Engineering a nanobody against a secreted protein

A methionine sits in a loop of the target, a secreted protein, close to a strand whose backbone is open to pairing. A 125-residue nanobody was designed against this surface and then varied one mutant at a time. All structures and changes in binding were computed, not measured.

The target sequence, possibly one domain of the protein, was: MKRVVFLLGIFISTASNAQSITTHRYNCGEFRLEMIENSMSKINGEFVTSQKIAALGSGGMKMDMTLMPASNGKMYGFEYIHPDGSKKRWLNVELIRRDMDAPRLIGSFDCKKISD

The starting nanobody was: QVQLVESGGGVVQPGRSLRLSCAASGSTSSTTVMGWYRQAPGKQRELVASIKSSGKKINYADSVKGRFTISRDNSKNTMYLQMNSLKPEDTAVYYCYAMFRYIPGPNNFEETFYWGQGTQVTVSS

A model of the two together, with the target as the first chain:
């Protein structure tokens, strides 16, 4: 055990800080959002097809995601918003149609953090 | 735009090794995170491993710890996945991904994630 810790410290010089992947989970209405450290997020268990994060001050963020397509064949846009200094966070959801005009707004859903 | 090209996939017997490569190219100079996902037939994609540009923060899925090693050559902007002791359960399409950060204005940044097109790894007896 002590040698393994030293070996983790030593051969971690090649694979430093090999550790479990941190995930934060939220329920946003009918959508479960999983934010995975240094990775694309999941919506209802599916990895998003695109993701863009923008800072909102020092502690907040906006995250734009798409499922194009989702496993059900439909296309979705998601906008997660967590303002700086706020306890509130929410997910805006729309259905996107490739051959039609304007997307269909599904809704805006408060997000509540869930434990692992 | 960032382009990611995977290579090194193939068909191998259980217990053998493969080395995957992912070359990142584009109009900008830095990816902050690179990593690998895989998707087995009939399953959802799963995160396999990730590495920061510094080489200091490395994450592995529990199912591959001790068998897979991720590494990065910043001079070539290329990431590698050494896959040892391969099992049939490792059969999947392996996708490279990269996170790119840029600063469009003062006190702001954006991070955009890109997928590669995937490379097939098949482990069968």
């Amino acid at each position: 055990m002590k040698r393994v810790v030293f070996l983790l410290g030593i051969f971690i010089s090649t694979a430093s800080n090999a550790q479990s992947i941190t995930t934060h989970r939220y329920n946003c209405g009918e959508f479960r959002l999983e934010m995975i450290e240094n990775s694309m997020s999941k919506i209802n268990g599916e990895f998003v097809t695109s993701q863009k994060i923008a800072a909102l001050g020092s502690g907040g963020m906006k995250m734009d995601m798409t499922l194009m397509p989702a496993s059900n064949g439909k296309m979705y846009g998601f906008e997660y918003i967590h303002p700086d200094g706020s306890k509130k966070r929410w997910l805006n959801v729309e259905l996107i149609r490739r051959d039609m005009d304007a997307p269909r707004l599904i809704g805006s859903f408060d997000c509540k953090k869930i434990s692992d | 735009q960032v382009q990611l090209v995977e290579s090194g996939g193939g068909v191998v017997q259980p217990g053998r090794s493969l080395r995957l490569s992912c070359a990142a190219s584009g109009s900008t100079s830095s990816t902050t995170v690179m990593g690998w996902y895989r998707q087995a037939p009939g399953k959802q994609r799963e995160l396999v491993a990730s590495i920061k540009s510094s080489g200091k923060k490395i994450n592995y899925a529990d199912s591959v710890k001790g068998r897979f090693t991720i590494s990065r050559d910043n001079s070539k902007n290329t990431m590698y996945l050494q896959m040892n002791s391969l099992k049939p359960e490792d059969t999947a399409v392996y996708y490279c991904y990269a996170m790119f950060r840029y600063i469009p204005g003062p006190n702001n940044f954006e991070e955009t994630f890109y997928w590669g097109q995937g490379t097939q790894v098949t482990v069968s007896s």

Residues are numbered sequentially along each chain, without an antibody scheme. In the starting model, Phe109, Glu111 and Phe113 of the binder's CDR3 loop made backbone hydrogen bonds with target Ala55, Ile53 and Gln51, respectively. Binder Phe113 and Trp115 rested against the target methionine, Met40.

The first mutant combined p.Tyr97His and p.Phe113Ile in CDR3. Tyr97 had hydrogen-bonded to the backbone of target Asn38, and Phe113 had lain against target Ser39, Met40, Gln51 and Ile53. In the computational screen, the pair was predicted to weaken binding greatly, and the starting design was kept. No reliable model of the complex emerged, and the loss could not be assigned to either substitution.

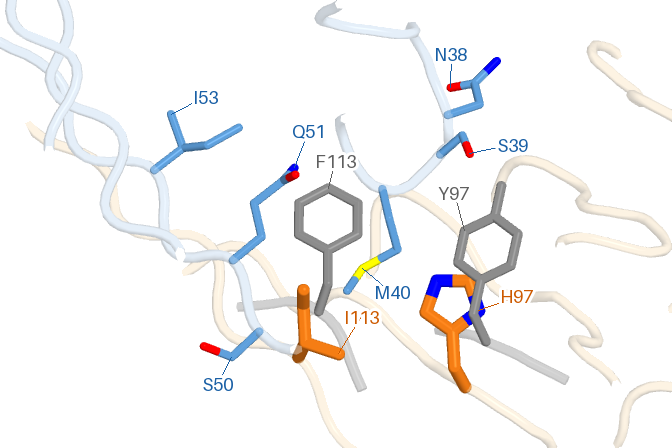
Substitutions p.Tyr97His and p.Phe113Ile near target Asn38, Met40 and Gln51, with old side chains gray, new ones orange and target residues blue. Only one of the repeated predictions is pictured each time, with dashes for its possible hydrogen bonds; a bond that most other predictions lack is treated as absent in the text.

The next mutant carried p.Asn108Tyr and p.Glu110Trp in CDR3. Asn108 had grazed target Ala55, while Glu110 had formed a salt bridge with target Lys52. As long as both were included, the binder was expected to underperform the starting design, so they were dropped. Its placement on the target was uncertain. Tryptophan cannot form the salt bridge, a plausible cost that this pair did not isolate.

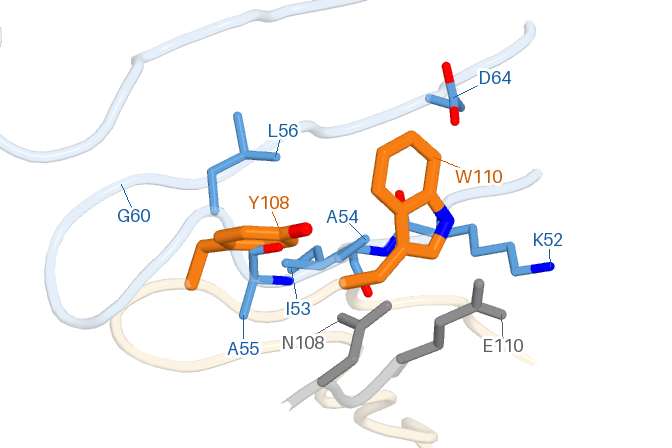
Substitutions p.Asn108Tyr and p.Glu110Trp, laid onto the earlier pose near target Lys52, Ala54 and Ala55.

The substitution p.Thr112Leu replaced a CDR3 threonine that only brushed target Gln51 and Lys52. With it, predicted binding improved greatly, and this mutant became the best design so far. Leucine lay against target Lys52, probably because the hydrocarbon stem of lysine suits a nonpolar neighbor. The binder also shifted: its Tyr97 gained a hydrogen bond to the backbone of target Ser39 and contact with Met40, its Asn107 reached target Ser58, and its Tyr37 lost a hydrogen bond to the Met40 backbone.

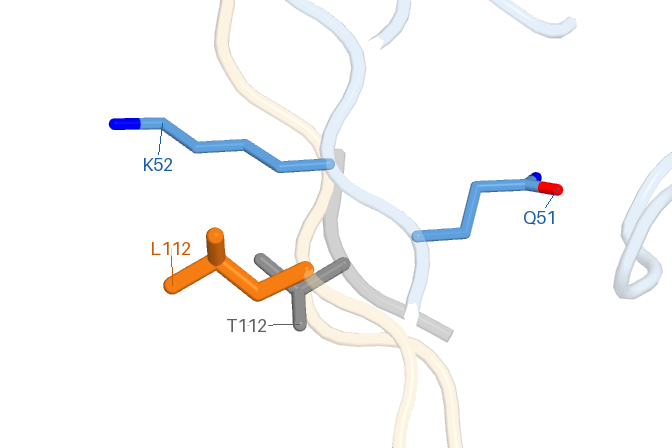
Substitution p.Thr112Leu beside target Gln51 and Lys52.

On this background, p.Glu110Asp shortened the glutamate that paired with target Lys52 and now also touched Ala54. In silico, it was expected to lower affinity sharply, and glutamate was retained. Aspartate kept the salt bridge but lost Ala54, and binder Asn107 lost target Ser58. Charge alone therefore seemed insufficient; the extra methylene of glutamate may let the ion pair form without disturbing the loop.

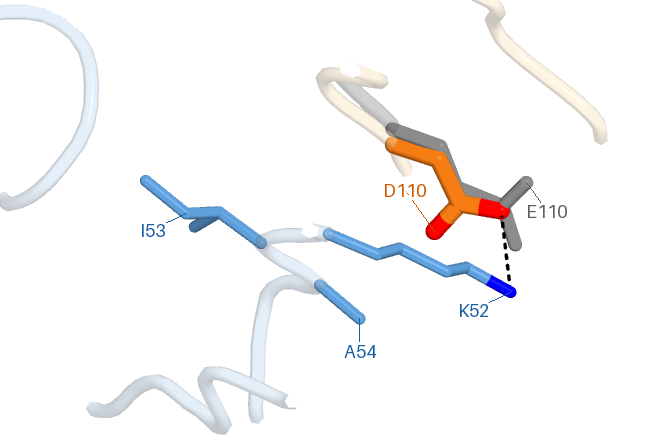
Substitution p.Glu110Asp beside target Lys52, Ile53 and Ala54.

Next, p.Tyr97Ile replaced the tyrosine that contacted target Asn38, Ser39 and Met40 and hydrogen-bonded to the backbones of the first two. When it was put into the binder, predicted affinity fell, and the mutant was set aside. Isoleucine kept only the Met40 contact. The lost interactions with the target loop, with nothing gained in return, may account for the decline.

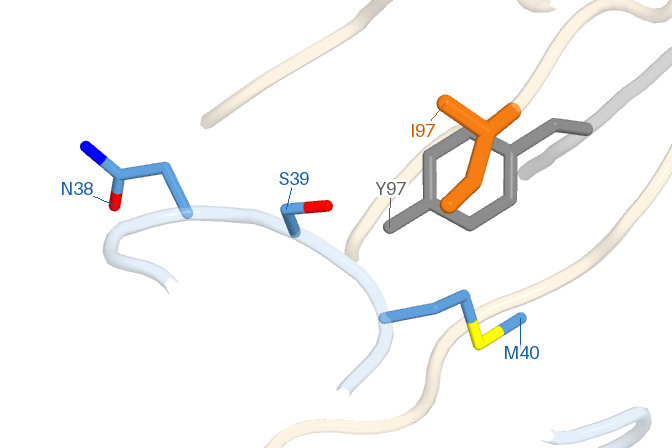
Substitution p.Tyr97Ile beside target Asn38, Ser39 and Met40.

In CDR2, p.Ser50Arg replaced a serine with no consistent target contact. It was predicted to strengthen binding and joined Leu112 in the best design so far. Arginine lay against target Ile21 and hydrogen-bonded to Ser39 and the backbone of Glu37. Its length and hydrogen-bond donors apparently bridged a gap that serine could not. The gain came although binder Tyr37 lost its bond to target Ser39, and binder Tyr97 and Glu110 lost packing against target Asn38 and Ala54, respectively.

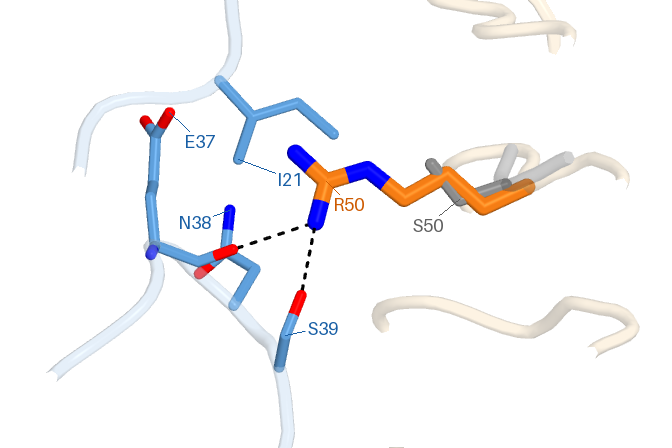
Substitution p.Ser50Arg among target Ile21, Glu37, Asn38 and Ser39.

Another mutant paired p.Asn107Leu with p.Phe113Ile. Asn107 had touched target Ser58, and Phe113 had nestled among target Asn38, Ser39, Met40, Gln51 and Ile53. The screen predicted much weaker binding, and neither substitution was kept. The complex could not be modelled with confidence. A branched isoleucine may fit poorly where a flat ring had been, but position 107 could also have contributed.

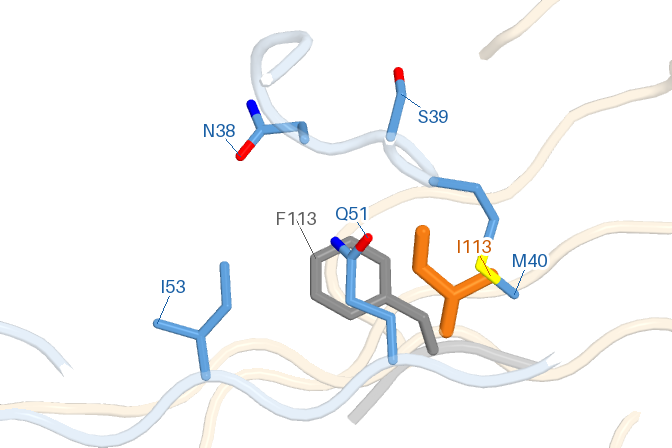
Substitution p.Phe113Ile, laid onto the earlier pose near target Met40, Gln51 and Ile53.

The reversion p.Arg50Ser was then combined with p.Glu111Ser. Arg50 had engaged target Ile21, Glu37 and Ser39, whereas Glu111 held target Ile53 through its backbone. So long as it carried both, the binder was predicted to fall far short of the best design so far. Ser111 preserved the backbone bond and binder Tyr37 regained target Ser39, but Ser50 made no lasting contact. Losing arginine probably explained at least part of the decline.

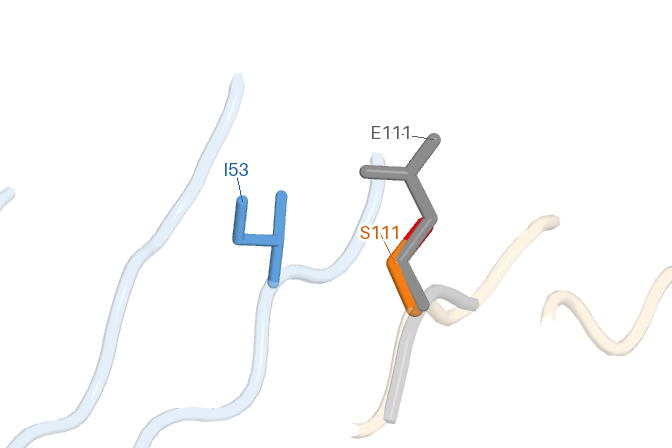
Substitution p.Glu111Ser beside target Ile53, with the old binder laid onto the new pose.

The substitution p.Arg101Gly removed a CDR3 side chain that had no stable contact with the target. With glycine there, computed binding weakened greatly, and arginine stayed. No dependable pose was found, and the contacts did not explain the result. Arginine might support the shape of the loop, which flexible glycine could loosen.

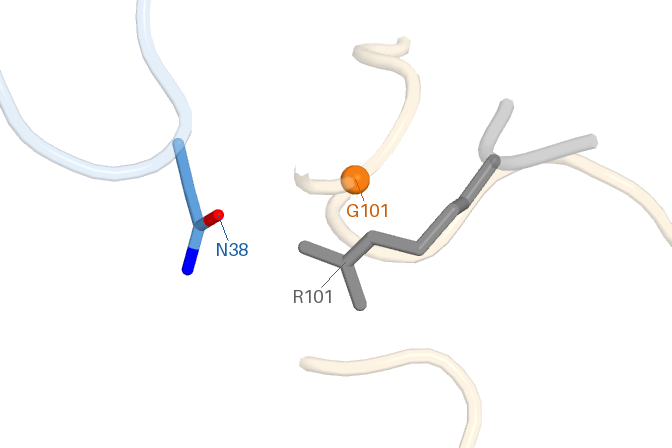
Substitution p.Arg101Gly, laid onto the earlier pose near target Asn38.

The pair p.Arg50His and p.Phe113Asp altered both the arginine reaching target Ile21, Glu37 and Ser39 and the ring lying between the target's Met40 loop and its strand. This binder was predicted to be far looser than the best design so far and was discarded. Its position on the target remained unresolved. Histidine has less reach, and aspartate would bring charge beside nonpolar Met40 and Ile53; either could have been costly.

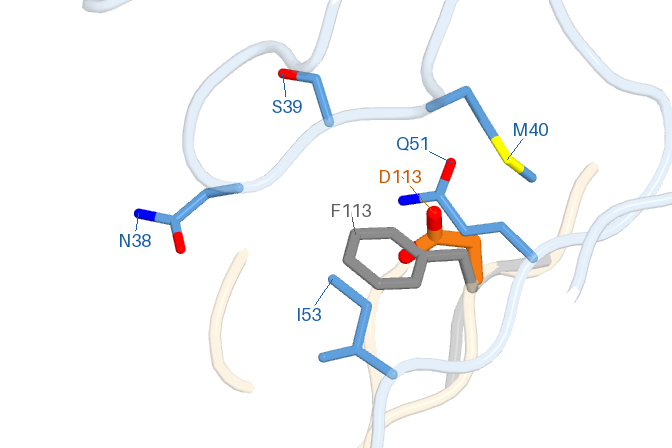
Substitution p.Phe113Asp, laid onto the earlier pose near target Met40, Gln51 and Ile53.

Next came p.Arg50Ser with p.Asn107Tyr, changing the same arginine and the asparagine that met target Ser58. In silico, affinity was expected to drop steeply, and the pair was not adopted. Ser50 found no steady partner, and Tyr107 only skimmed target Ala55 and Gly57. In the shifted pose, binder Tyr37 recovered target Ser39, but binder Phe113 and Trp115 lost target Asn38 and Phe47, respectively. The result again suggested a role for arginine, although the bulky tyrosine may have added to the loss.

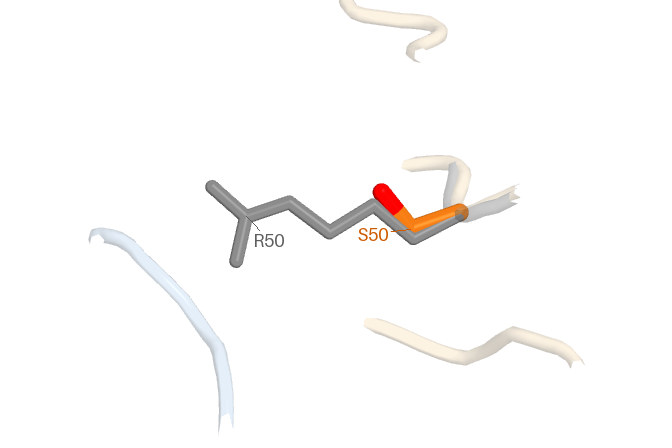
Substitution p.Arg50Ser, with the old binder laid onto the new pose and no target residue close enough to draw.

The single substitution p.Asn107Asp placed a charge on the residue touching target Ser58. When it was introduced, predicted affinity held about level, and the best design so far kept asparagine. Aspartate maintained the contact, probably because the two are so similar in shape. Binder Tyr37 regained its bond to target Ser39 without evident benefit.

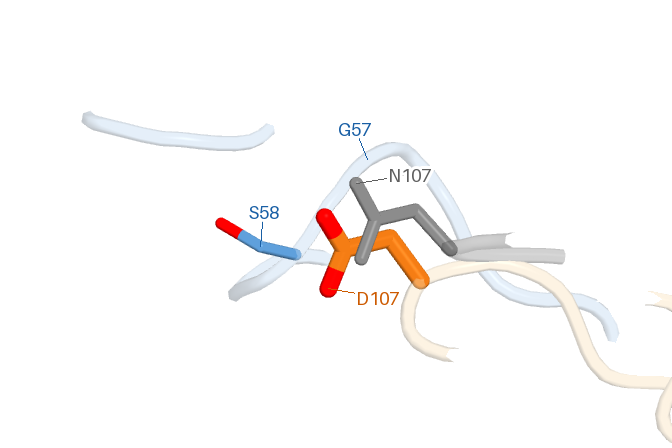
Substitution p.Asn107Asp beside target Gly57 and Ser58.

The substitutions p.Tyr97Ser and p.Phe113Thr exchanged two aromatic residues for small polar ones. Tyr97 had bonded to the backbone of target Asn38, and Phe113 had spanned the target loop and strand. The screen predicted a large loss of binding, and both rings were retained. Ser97 had no persistent contact, while Thr113 kept only target Met40 and the backbone bond to Gln51. Binder Arg50 traded target Ser39 for the Asn38 backbone, and binder Tyr37 picked up Ser39. Backbone pairing apparently could not make up for the missing side-chain contacts.

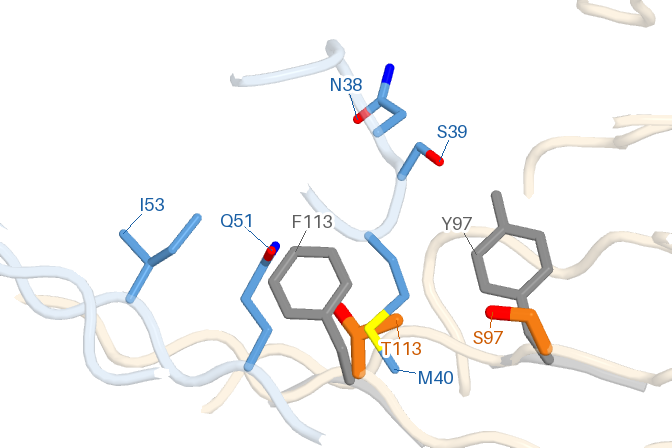
Substitutions p.Tyr97Ser and p.Phe113Thr near target Asn38, Met40, Gln51 and Ile53.

The binder's own Lys52, in CDR2, lightly touched target Asn38 and was changed by p.Lys52Leu. As long as leucine was present, the binder was expected to track the best design so far closely, and the substitution was not carried forward. Leucine made no regular contact, suggesting that this position contributed little with either residue.

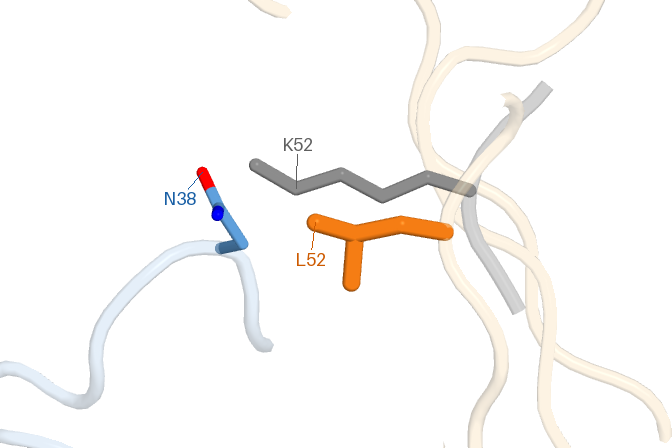
Binder substitution p.Lys52Leu near target Asn38.

A further mutant combined p.Tyr97Asp and p.Phe109Tyr. Tyr97 had bonded to the backbone of target Asn38, while Phe109 had rested on target Ile53 and Ala55. With both substitutions, modelled binding improved, and this became the best design so far. Tyr109 preserved the packing and the backbone bond to Ala55, whereas Asp97 scarcely reached target Met40. These contacts did not explain the gain, and neither substitution could be credited alone. Tyr97 was evidently replaceable in this setting.

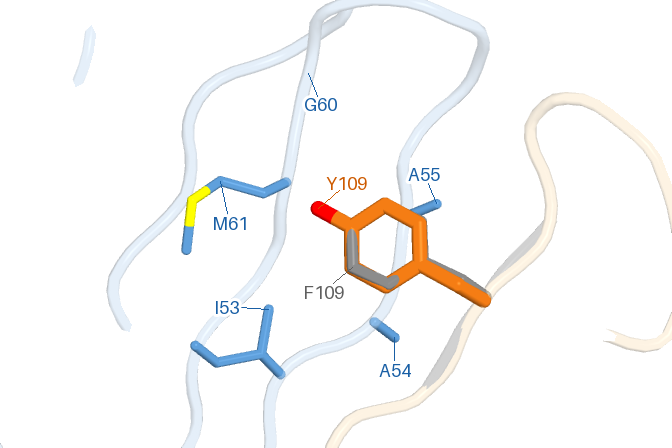
Substitution p.Phe109Tyr near target Ile53, Ala55, Gly60 and Met61.

The substitution p.Leu112Tyr then replaced the leucine lying against target Lys52. Predicted binding was on par with the best design so far, and leucine remained. Tyrosine touched the same lysine, suggesting that either an aliphatic or an aromatic surface could cover its stem.

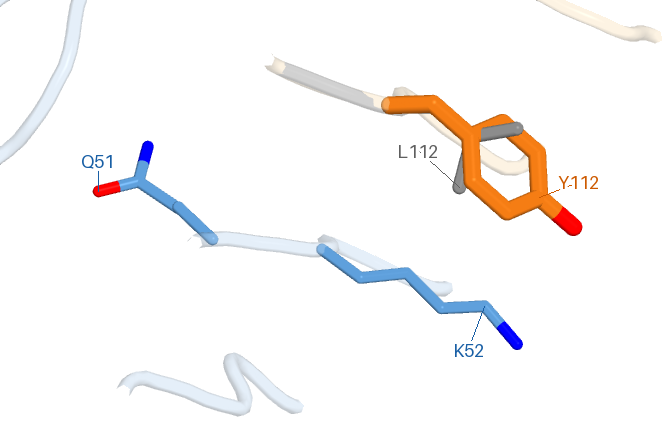
Substitution p.Leu112Tyr beside target Gln51 and Lys52.

The best design overall carried p.Ser50Arg, p.Tyr97Asp, p.Phe109Tyr and p.Thr112Leu. It was predicted to bind far better than the starting nanobody, and its interface was modelled with confidence.

Its sequence was: QVQLVESGGGVVQPGRSLRLSCAASGSTSSTTVMGWYRQAPGKQRELVARIKSSGKKINYADSVKGRFTISRDNSKNTMYLQMNSLKPEDTAVYYCDAMFRYIPGPNNYEELFYWGQGTQVTVSS

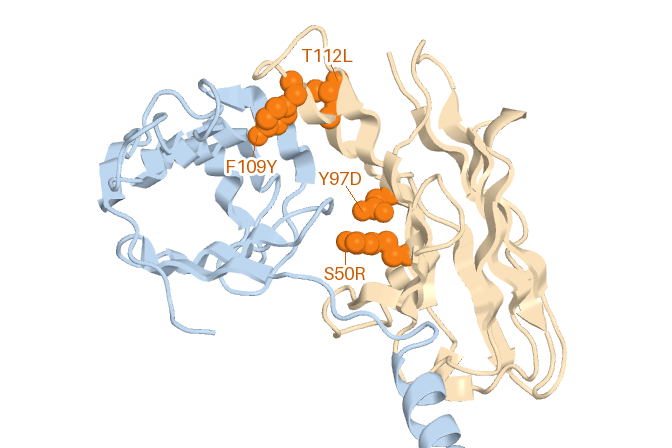
The whole final complex, with the target pale blue, the binder pale orange and side chains that differ from the start as orange spheres.

The predictions favored a binder whose CDR3 paired with the target strand from Gln51 to Ala55. Along that stretch, they favored an aromatic ring at binder position 109 over target Ile53 and Ala55, glutamate at 110 opposite target Lys52, and leucine or tyrosine at 112 against the same lysine. Phenylalanine at 113 linked the strand to the Met40 loop, with binder Trp115 alongside; every mutant lacking it fared far worse, although it was never changed alone. In CDR2, arginine at 50 supplied the reach to target Ile21, Glu37 and Ser39. Binder position 97 depended on context, with aspartate favored only as tested, together with Tyr109. The predictions argued against shortening binder Glu110, replacing Arg101 with glycine, putting isoleucine at 97, or giving up Arg50 or the ring at 113.